Scientist: What is the target?

Colleague: It is an SCP-2 sterol transfer family protein from Pseudomonadota, possibly just one domain of it. The site is mostly helical, with a largely nonpolar patch bordered by arginines.

Scientist: The target sequence is: MEALFTEAWAKRFSNKWNSNVEMVNQLATANFDSVVAFGYLDHPRPEVVLEISQGRIIHAQTYEADANHTIEWDLRAKPEQWEKWRGNGPGITGLGVAVASRQLQFIAGDYRRMIRQPLLAGPFLKFFTFL

Our starting design, a 93-residue minibinder, is: SVEETREELEILFEINESVLKFEKKGKADTKKEKKLVKKVKNKKIKKGLEEVIKEIEEESKEGFKKAKKKLIRMIIEALKELERELKEEERRR

Modelled complex:
């Protein structure tokens, strides 16, 4: 099992994401073109950056300081919290607790914005299962 | 409905952020939050949020603790309802 947020992990995560046709189609219907990042609380930068076009990850790599990316969704949690979610995800209950208690924080984007968009709520619950 | 549940969740999270802010200050100016609660149509959630407001207006450690616990419970229930409604929409396709 690859270490989280490494290049090898990012390739595996992208394959799992892009293989979930239902989720990808849902995001494509929403015209989801975005830049999503994951990282750790109290770090100045995210660990990994995902470029998404029409719901598909088209590029995934570790963070590069000189890249010209405007990161739309930048999600941070403690390393041990990411490890707990790995494989199983937080589920709806765990996600709600995590956001409300700030165990999961949005450095860019915010949870309320995600809830308002009808086609994003499901995918945001789903992608944790790819960690 | 999915739309109603989304609106309720937005209000729940906004009030949750206010409670955390008020707790940090030790003081609660709840005018905005009372207006948000008036927008809630779900009677159970509305009553729960009115209780949250009363609890934070005590401006005490116990009041803030009770409010945070109640908010998390209501958020969990609303997220479960949203998930159920989204699955029901998928089944109808």
């Amino acid at each position: 099992m690859e270490a989280l947020f490494t290049e090898a992990w990012a390739k595996r995560f992208s394959n799992k994401w892009n293989s979930n046709v239902e989720m990808v189609n849902q995001l494509a219907t929403a015209n989801f073109d975005s830049v999503v990042a994951f990282g750790y609380l109290d770090h100045p930068r995210p660990e990994v950056v995902l470029e998404i076009s029409q719901g598909r990850i088209i590029h995934a790599q570790t963070y590069e300081a000189d890249a010209n990316h405007t990161i739309e969704w930048d999600l941070r949690a403690k390393p041990e919290q990411w490890e707990k979610w790995r494989g199983n995800g937080p589920g709806i209950t765990g996600l709600g607790v995590a956001v409300a208690s700030r165990q999961l924080q949005f450095i860019a984007g915010d949870y309320r914005r995600m809830i308002r968009q009808p086609l994003l709520a499901g995918p945001f619950l789903k992608f944790f299962t790819f960690l | 409905s999915v739309e109603e549940t989304r609106e309720e969740l937005e209000i729940l999270f906004e009030i949750n952020e206010s409670v955390l802010k008020f707790e940090k200050k030790g003081k609660a100016d709840t005018k905005k939050e009372k207006k948000l609660v008036k927008k809630v149509k779900n009677k159970k959630i509305k009553k729960g949020l009115e209780e949250v407001i009363k609890e934070i207006e005590e401006e005490s450690k116990e009041g803030f603790k009770k409010a945070k616990k109640k908010l998390i419970r209501m958020i969990i229930e609303a997220l479960k309802e949203l998930e159920r409604e989204l699955k029901e929409e998928e089944r109808r396709r």

Colleague: It meets the target through helices 1 and 4. Every structure and outcome here is a computed prediction, untested by experiment.

Scientist: Binder Glu17, in helix 1, forms a salt bridge with target Arg102. What does Glu17 to Trp do?

Colleague: It is predicted to impair binding, and no reliable pose emerges. Trading a complementary charge for a bulky ring may be the cause. We keep the starting design as the parent sequence.

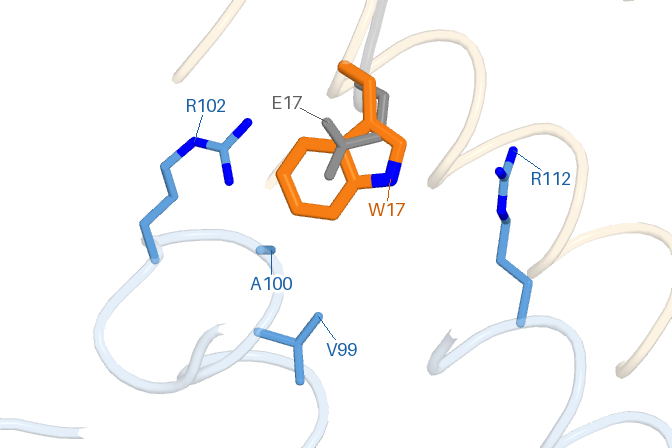
Glu17 to Trp near target Arg102 and Arg112, with the old side chain gray, the new one orange and target residues blue. Throughout, dashed lines are the polar contacts of just the one model drawn; the text follows the consensus of the predictions, so the two can differ.

Scientist: And Glu90 to Asp, in helix 4? Glu90 lies near the like charge of target Glu22.

Colleague: Predicted affinity is essentially unchanged, so the parent stays. The shorter Asp90 has no stable contact with the target, suggesting that the repulsion matters little.

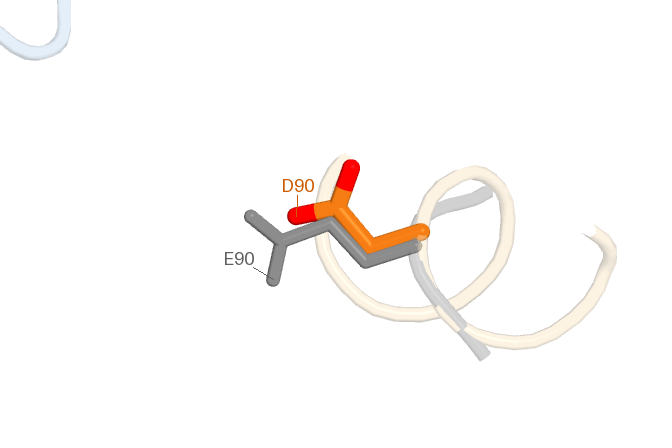
Glu90 to Asp, with no target residue close enough to draw.

Scientist: What about Ser1 to Gly, Asn16 to Tyr and Leu20 to Met together? Ser1 makes no lasting contact. In helix 1, Asn16 rests on target Ala100 and hydrogen-bonds to its backbone, while Leu20 touches target Arg102.

Colleague: This mutant scores far below the parent in predicted binding and is dropped. Its pose is uncertain. Tyrosine may fit poorly against Ala100, but the mutations cannot be separated.

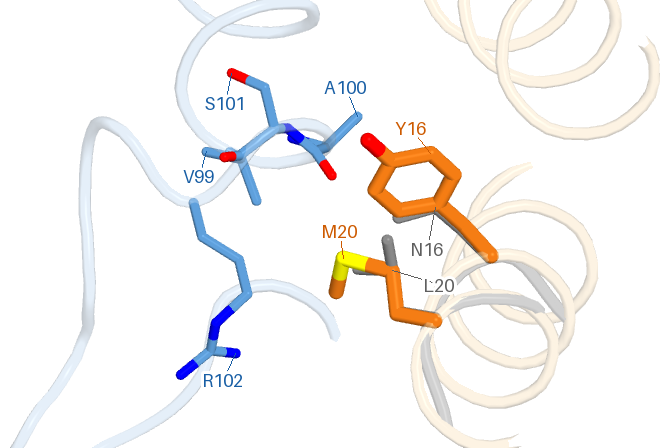
Asn16 to Tyr and Leu20 to Met near target Ala100 and Arg102.

Scientist: Suppose we combine Phe13 to Lys, Asn16 to Leu and Arg84 to Glu. Phe13, in helix 1, sits against target Val99, Ala100, Tyr111, Arg112 and Ile115. Asn16 holds Ala100, and Arg84 has no steady partner on the target.

Colleague: Predicted affinity falls sharply, with no trustworthy pose, so the parent stands. Lysine puts a charge into a largely nonpolar pocket and leucine cannot make the side-chain hydrogen bond. Either could contribute, as could the charge reversal.

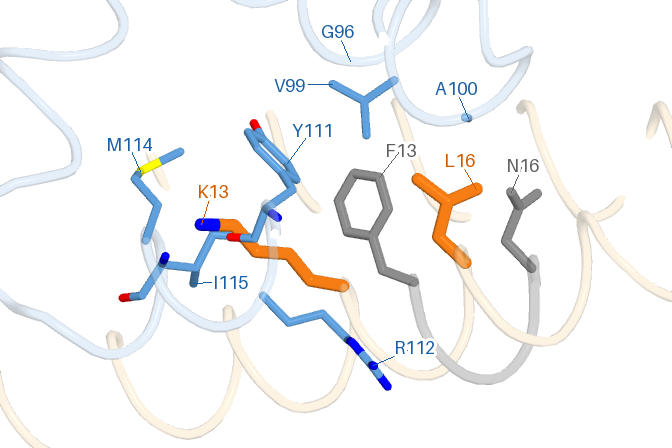
Phe13 to Lys and Asn16 to Leu near target Val99, Ala100, Tyr111 and Ile115.

Scientist: Leu9, in helix 1, leans on target Ile115. How does Leu9 to Glu fare?

Colleague: It scores about level in the predictions and is not kept. Glu9 still touches Ile115 and hydrogen-bonds to target Tyr111, but binder Glu17 loses its salt bridge and Phe13 leaves Ile115. Gains and losses may cancel.

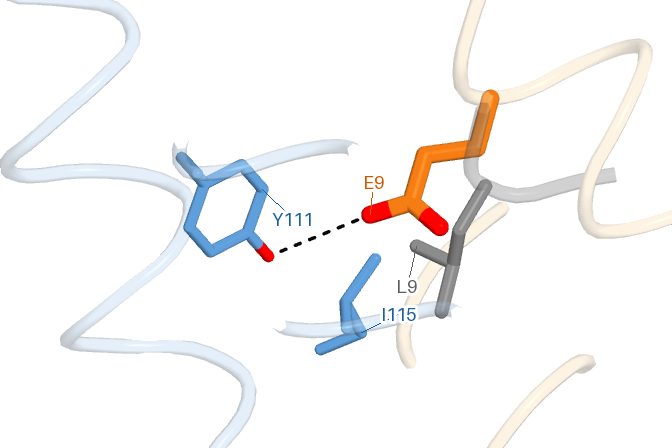
Leu9 to Glu beside target Tyr111 and Ile115.

Scientist: What happens with Val40 to Ser, at a loop position with no stable target contact?

Colleague: Predicted affinity rises, and this becomes the parent sequence. Ser40 makes no steady contact either. Binder Phe13 gains target Gly96, Glu14 packs against Arg112 and Leu79 reaches Thr93, while Arg6, Leu9 and Phe13 stop packing against Ile115. The effect is presumably indirect, and the contacts do not explain it.

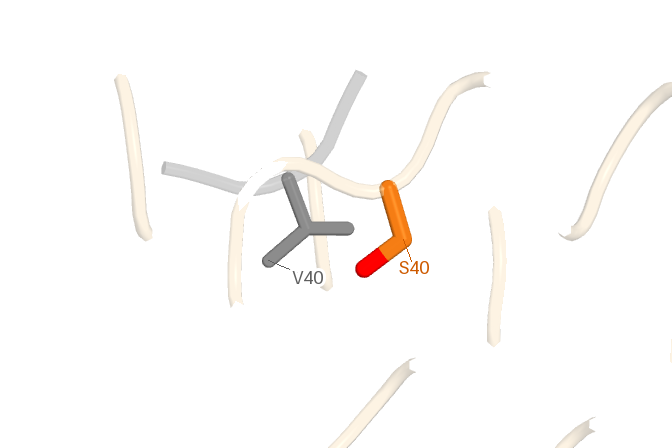
Val40 to Ser, with no target residue close enough to draw.

Scientist: Glu10, in helix 1, lies against target Arg112 and Arg116, forming a salt bridge with the latter. What about Glu10 to Met?

Colleague: There is no clear change in predicted binding, so Glu10 stays. Methionine touches both arginines and target Ile115. Nonpolar packing seems able to replace the salt bridge.

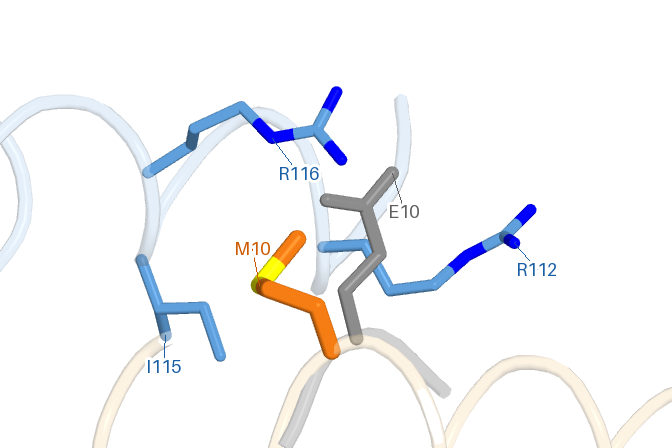
Glu10 to Met among target Arg112, Ile115 and Arg116.

Scientist: And Phe13 to Leu? The ring now contacts target Gly96, Val99, Ala100, Tyr111 and Arg112.

Colleague: Predicted affinity decreases, and we keep phenylalanine. Leucine retains only Tyr111 and Arg112. It is still hydrophobic, but probably too small to span the pocket.

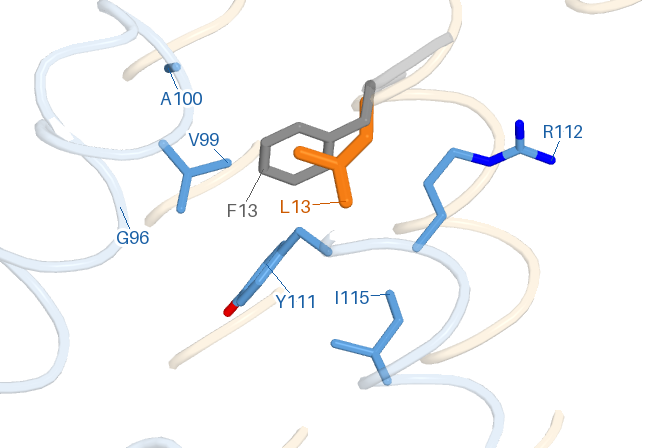
Phe13 to Leu near target Gly96, Val99, Ala100, Tyr111 and Arg112.

Scientist: In helix 4, Leu79 covers target Thr93 and Gly96. What does Leu79 to Arg do?

Colleague: It is predicted to impair binding severely and is discarded. No dependable pose forms. Glycine has no side chain, so its neighbours can pack closely, and a long, charged arginine likely suits that spot badly.

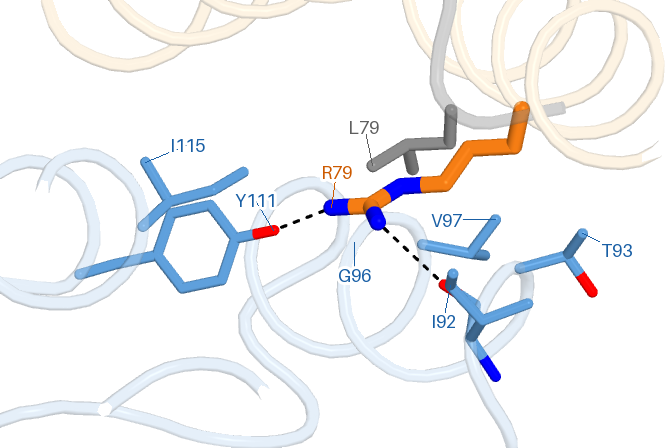
Leu79 to Arg near target Ile92, Thr93, Gly96 and Val97.

Scientist: How about Leu20 to Tyr, where the leucine touches target Arg102?

Colleague: The mutation is predicted to improve binding, and it joins Ser40 in the parent. Tyr20 also lies against Arg102. An aromatic face can interact favorably with arginine's flat, charged end, which may account for the gain.

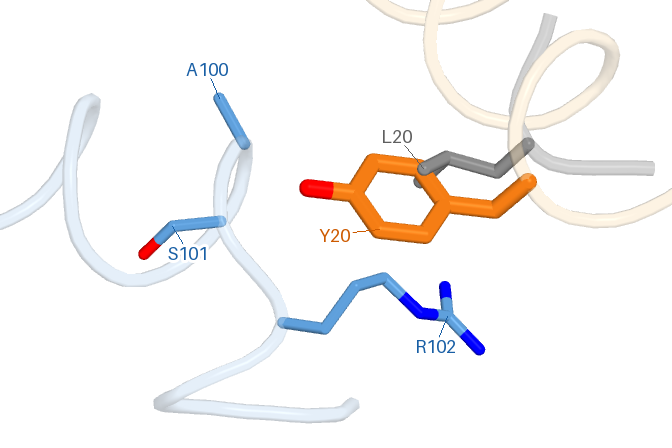
Leu20 to Tyr beside target Ala100, Ser101 and Arg102.

Scientist: Lys24, further along helix 1, has no lasting target contact. What about Lys24 to Glu?

Colleague: Predicted affinity holds steady, and the parent is unchanged. Glu24 finds no partner either, so its charge seems unimportant here.

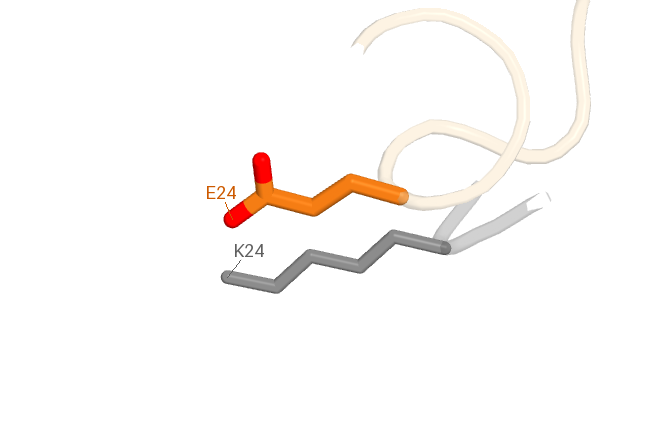
Lys24 to Glu, with no target residue close enough to draw.

Scientist: Now take Glu10 to Leu, Lys24 to Glu and Met74 to Leu together. Of the old residues, only Glu10 engages the target, packing and pairing with Arg116.

Colleague: Predicted affinity increases, and all three enter the parent sequence. Leu10 nestles against target Arg112, Ile115 and Arg116, and binder Phe13 regains Ile115. Glu24 and Leu74 make no steady target contacts. Leucine against isoleucine and the arginines' nonpolar stems is a plausible reason, but methionine makes the same contacts without a gain, and Leu74 could act within the binder.

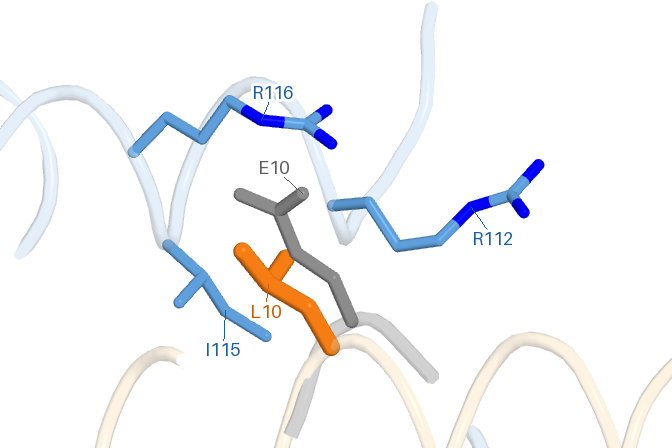
Glu10 to Leu among target Arg112, Ile115 and Arg116.

Scientist: Arg6, in helix 1, touches target Ile115 and hydrogen-bonds to its backbone. How does Arg6 to Trp compare?

Colleague: In the predictions it scores far below the parent, which we retain. Trp6 still touches Ile115, but the hydrogen bond is gone, and binder Phe13 loses that residue. Bulk apparently cannot replace arginine's long reach to the backbone.

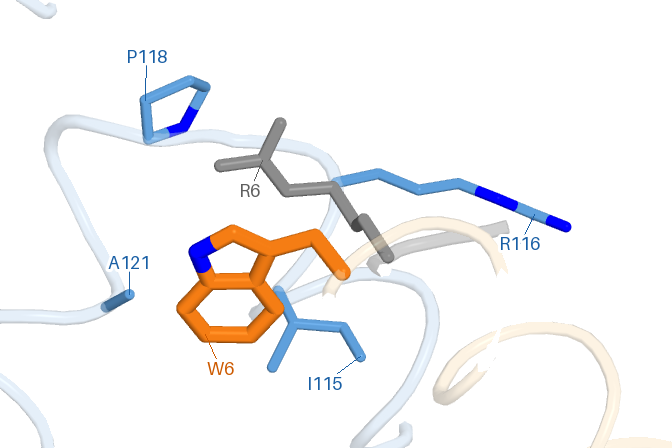
Arg6 to Trp near target Ile115, Arg116 and Pro118.

Scientist: What of Leu10 to Glu, Glu14 to Asp and Asn16 to Ile, all in helix 1? Leu10 contacts target Arg112, Ile115 and Arg116, Glu14 pairs with Arg112, and Asn16 bonds to Ala100.

Colleague: Together they are predicted to impair binding, so none is kept. Glu10 recovers its salt bridge but misses Ile115, as do binder Arg6's packing and Phe13. Asp14 still pairs with Arg112, and Ile16 touches Ala100 without a hydrogen bond. The lost packing and the lost bond may both matter.

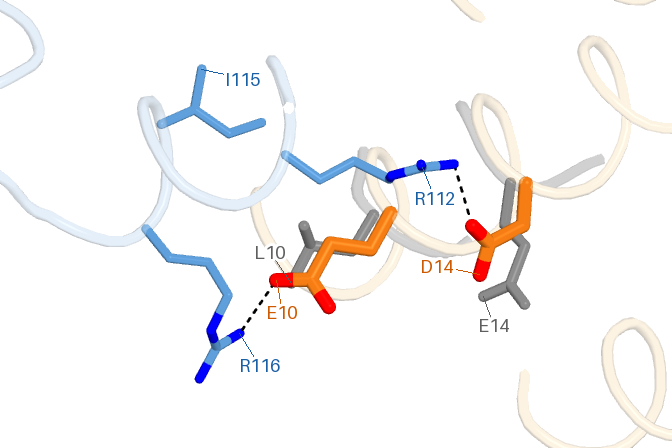
Leu10 to Glu and Glu14 to Asp near target Arg112, Ile115 and Arg116.

Scientist: And Glu14 to Ser, Asn16 to Gln and Leu86 to Glu? Glu14 has its salt bridge, Asn16 its backbone bond, and Leu86, in helix 4, grazes target Ile92.

Colleague: Predicted affinity falls steeply, and the parent remains. Ser14 only hydrogen-bonds to Arg112, and Glu86 has no stable contact. Gln16 keeps the bond to Ala100, yet binder Tyr20 and Arg6 lose their bonds to the backbones of target Ala100 and Ile115. The interface may have shifted, but no single mutation can be blamed.

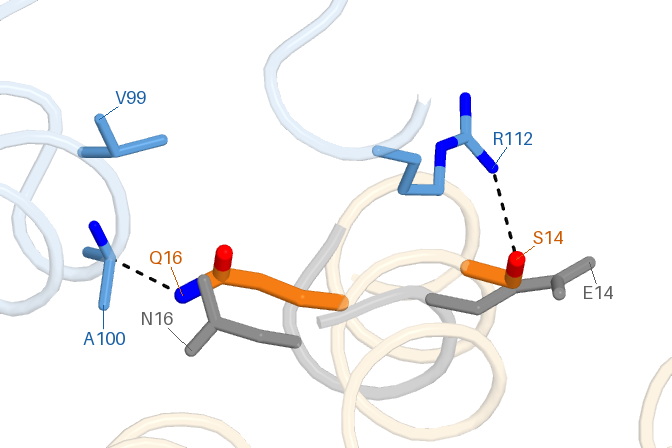
Asn16 to Gln and Glu14 to Ser near target Val99, Ala100 and Arg112.

Scientist: Ile75, in helix 4, only brushes target Ala100. What does Ile75 to Tyr do?

Colleague: Predicted affinity decreases greatly, so isoleucine stays. Tyr75 packs against Ala100, but binder Phe13 loses target Gly96, Ala100 and Ile115. The new ring probably crowds Phe13 out of position.

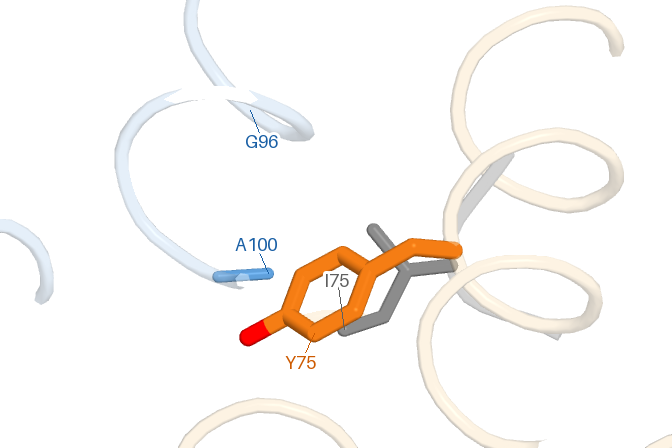
Ile75 to Tyr near target Gly96 and Ala100.

Scientist: What about Asn16 to Met alone, given asparagine's packing and hydrogen bond at target Ala100?

Colleague: It scores below the parent in predicted binding and is set aside. Met16 hardly reaches Ala100, and binder Ile72 loses contact with it too. This suggests that asparagine's compact fit and hydrogen bond both count.

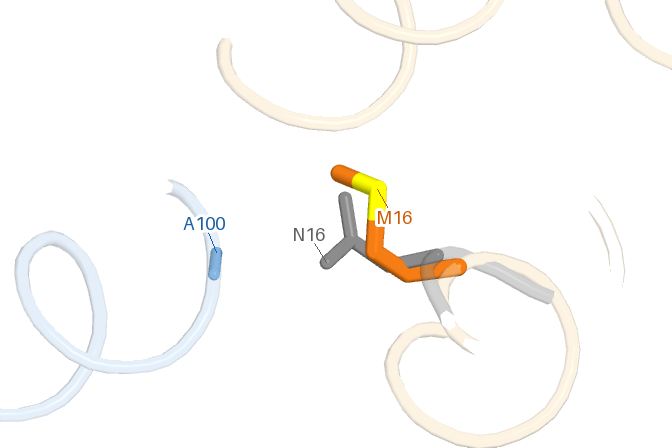
Asn16 to Met beside target Ala100.

Scientist: Which design is best overall?

Colleague: The one carrying Glu10 to Leu, Leu20 to Tyr, Lys24 to Glu, Val40 to Ser and Met74 to Leu. It scores far above the start in predicted binding, with a confidently modelled interface.

Its sequence is: SVEETREELLILFEINESVYKFEEKGKADTKKEKKLVKKSKNKKIKKGLEEVIKEIEEESKEGFKKAKKKLIRLIIEALKELERELKEEERRR

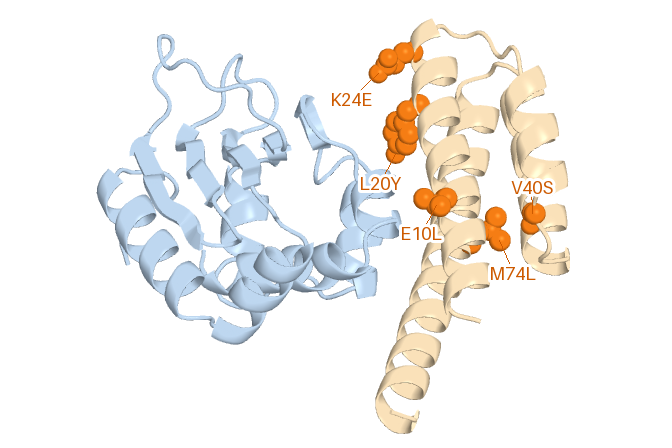
The final complex, with the target pale blue, the binder pale orange and side chains that differ from the start as orange spheres.

Scientist: So what does this target want from a binder?

Colleague: The predictions favor an aromatic Phe13 filling the pocket between target Gly96, Ala100, Tyr111 and Ile115, flanked by Arg6 and Asn16 bonding to the target backbone. They favor Tyr20 against target Arg102 and accommodate a nonpolar Leu10 by Ile115, while acidic Glu14 and Glu17 pair with Arg112. On helix 4, aliphatic Ile72, Ile76, Leu79 and Leu82 cover target Ile92, Thr93, Gly96, Val97 and Ala100. They argue against shrinking Phe13, replacing Asn16, putting arginine at binder position 79, or placing bulky rings at positions 6, 17 and 75.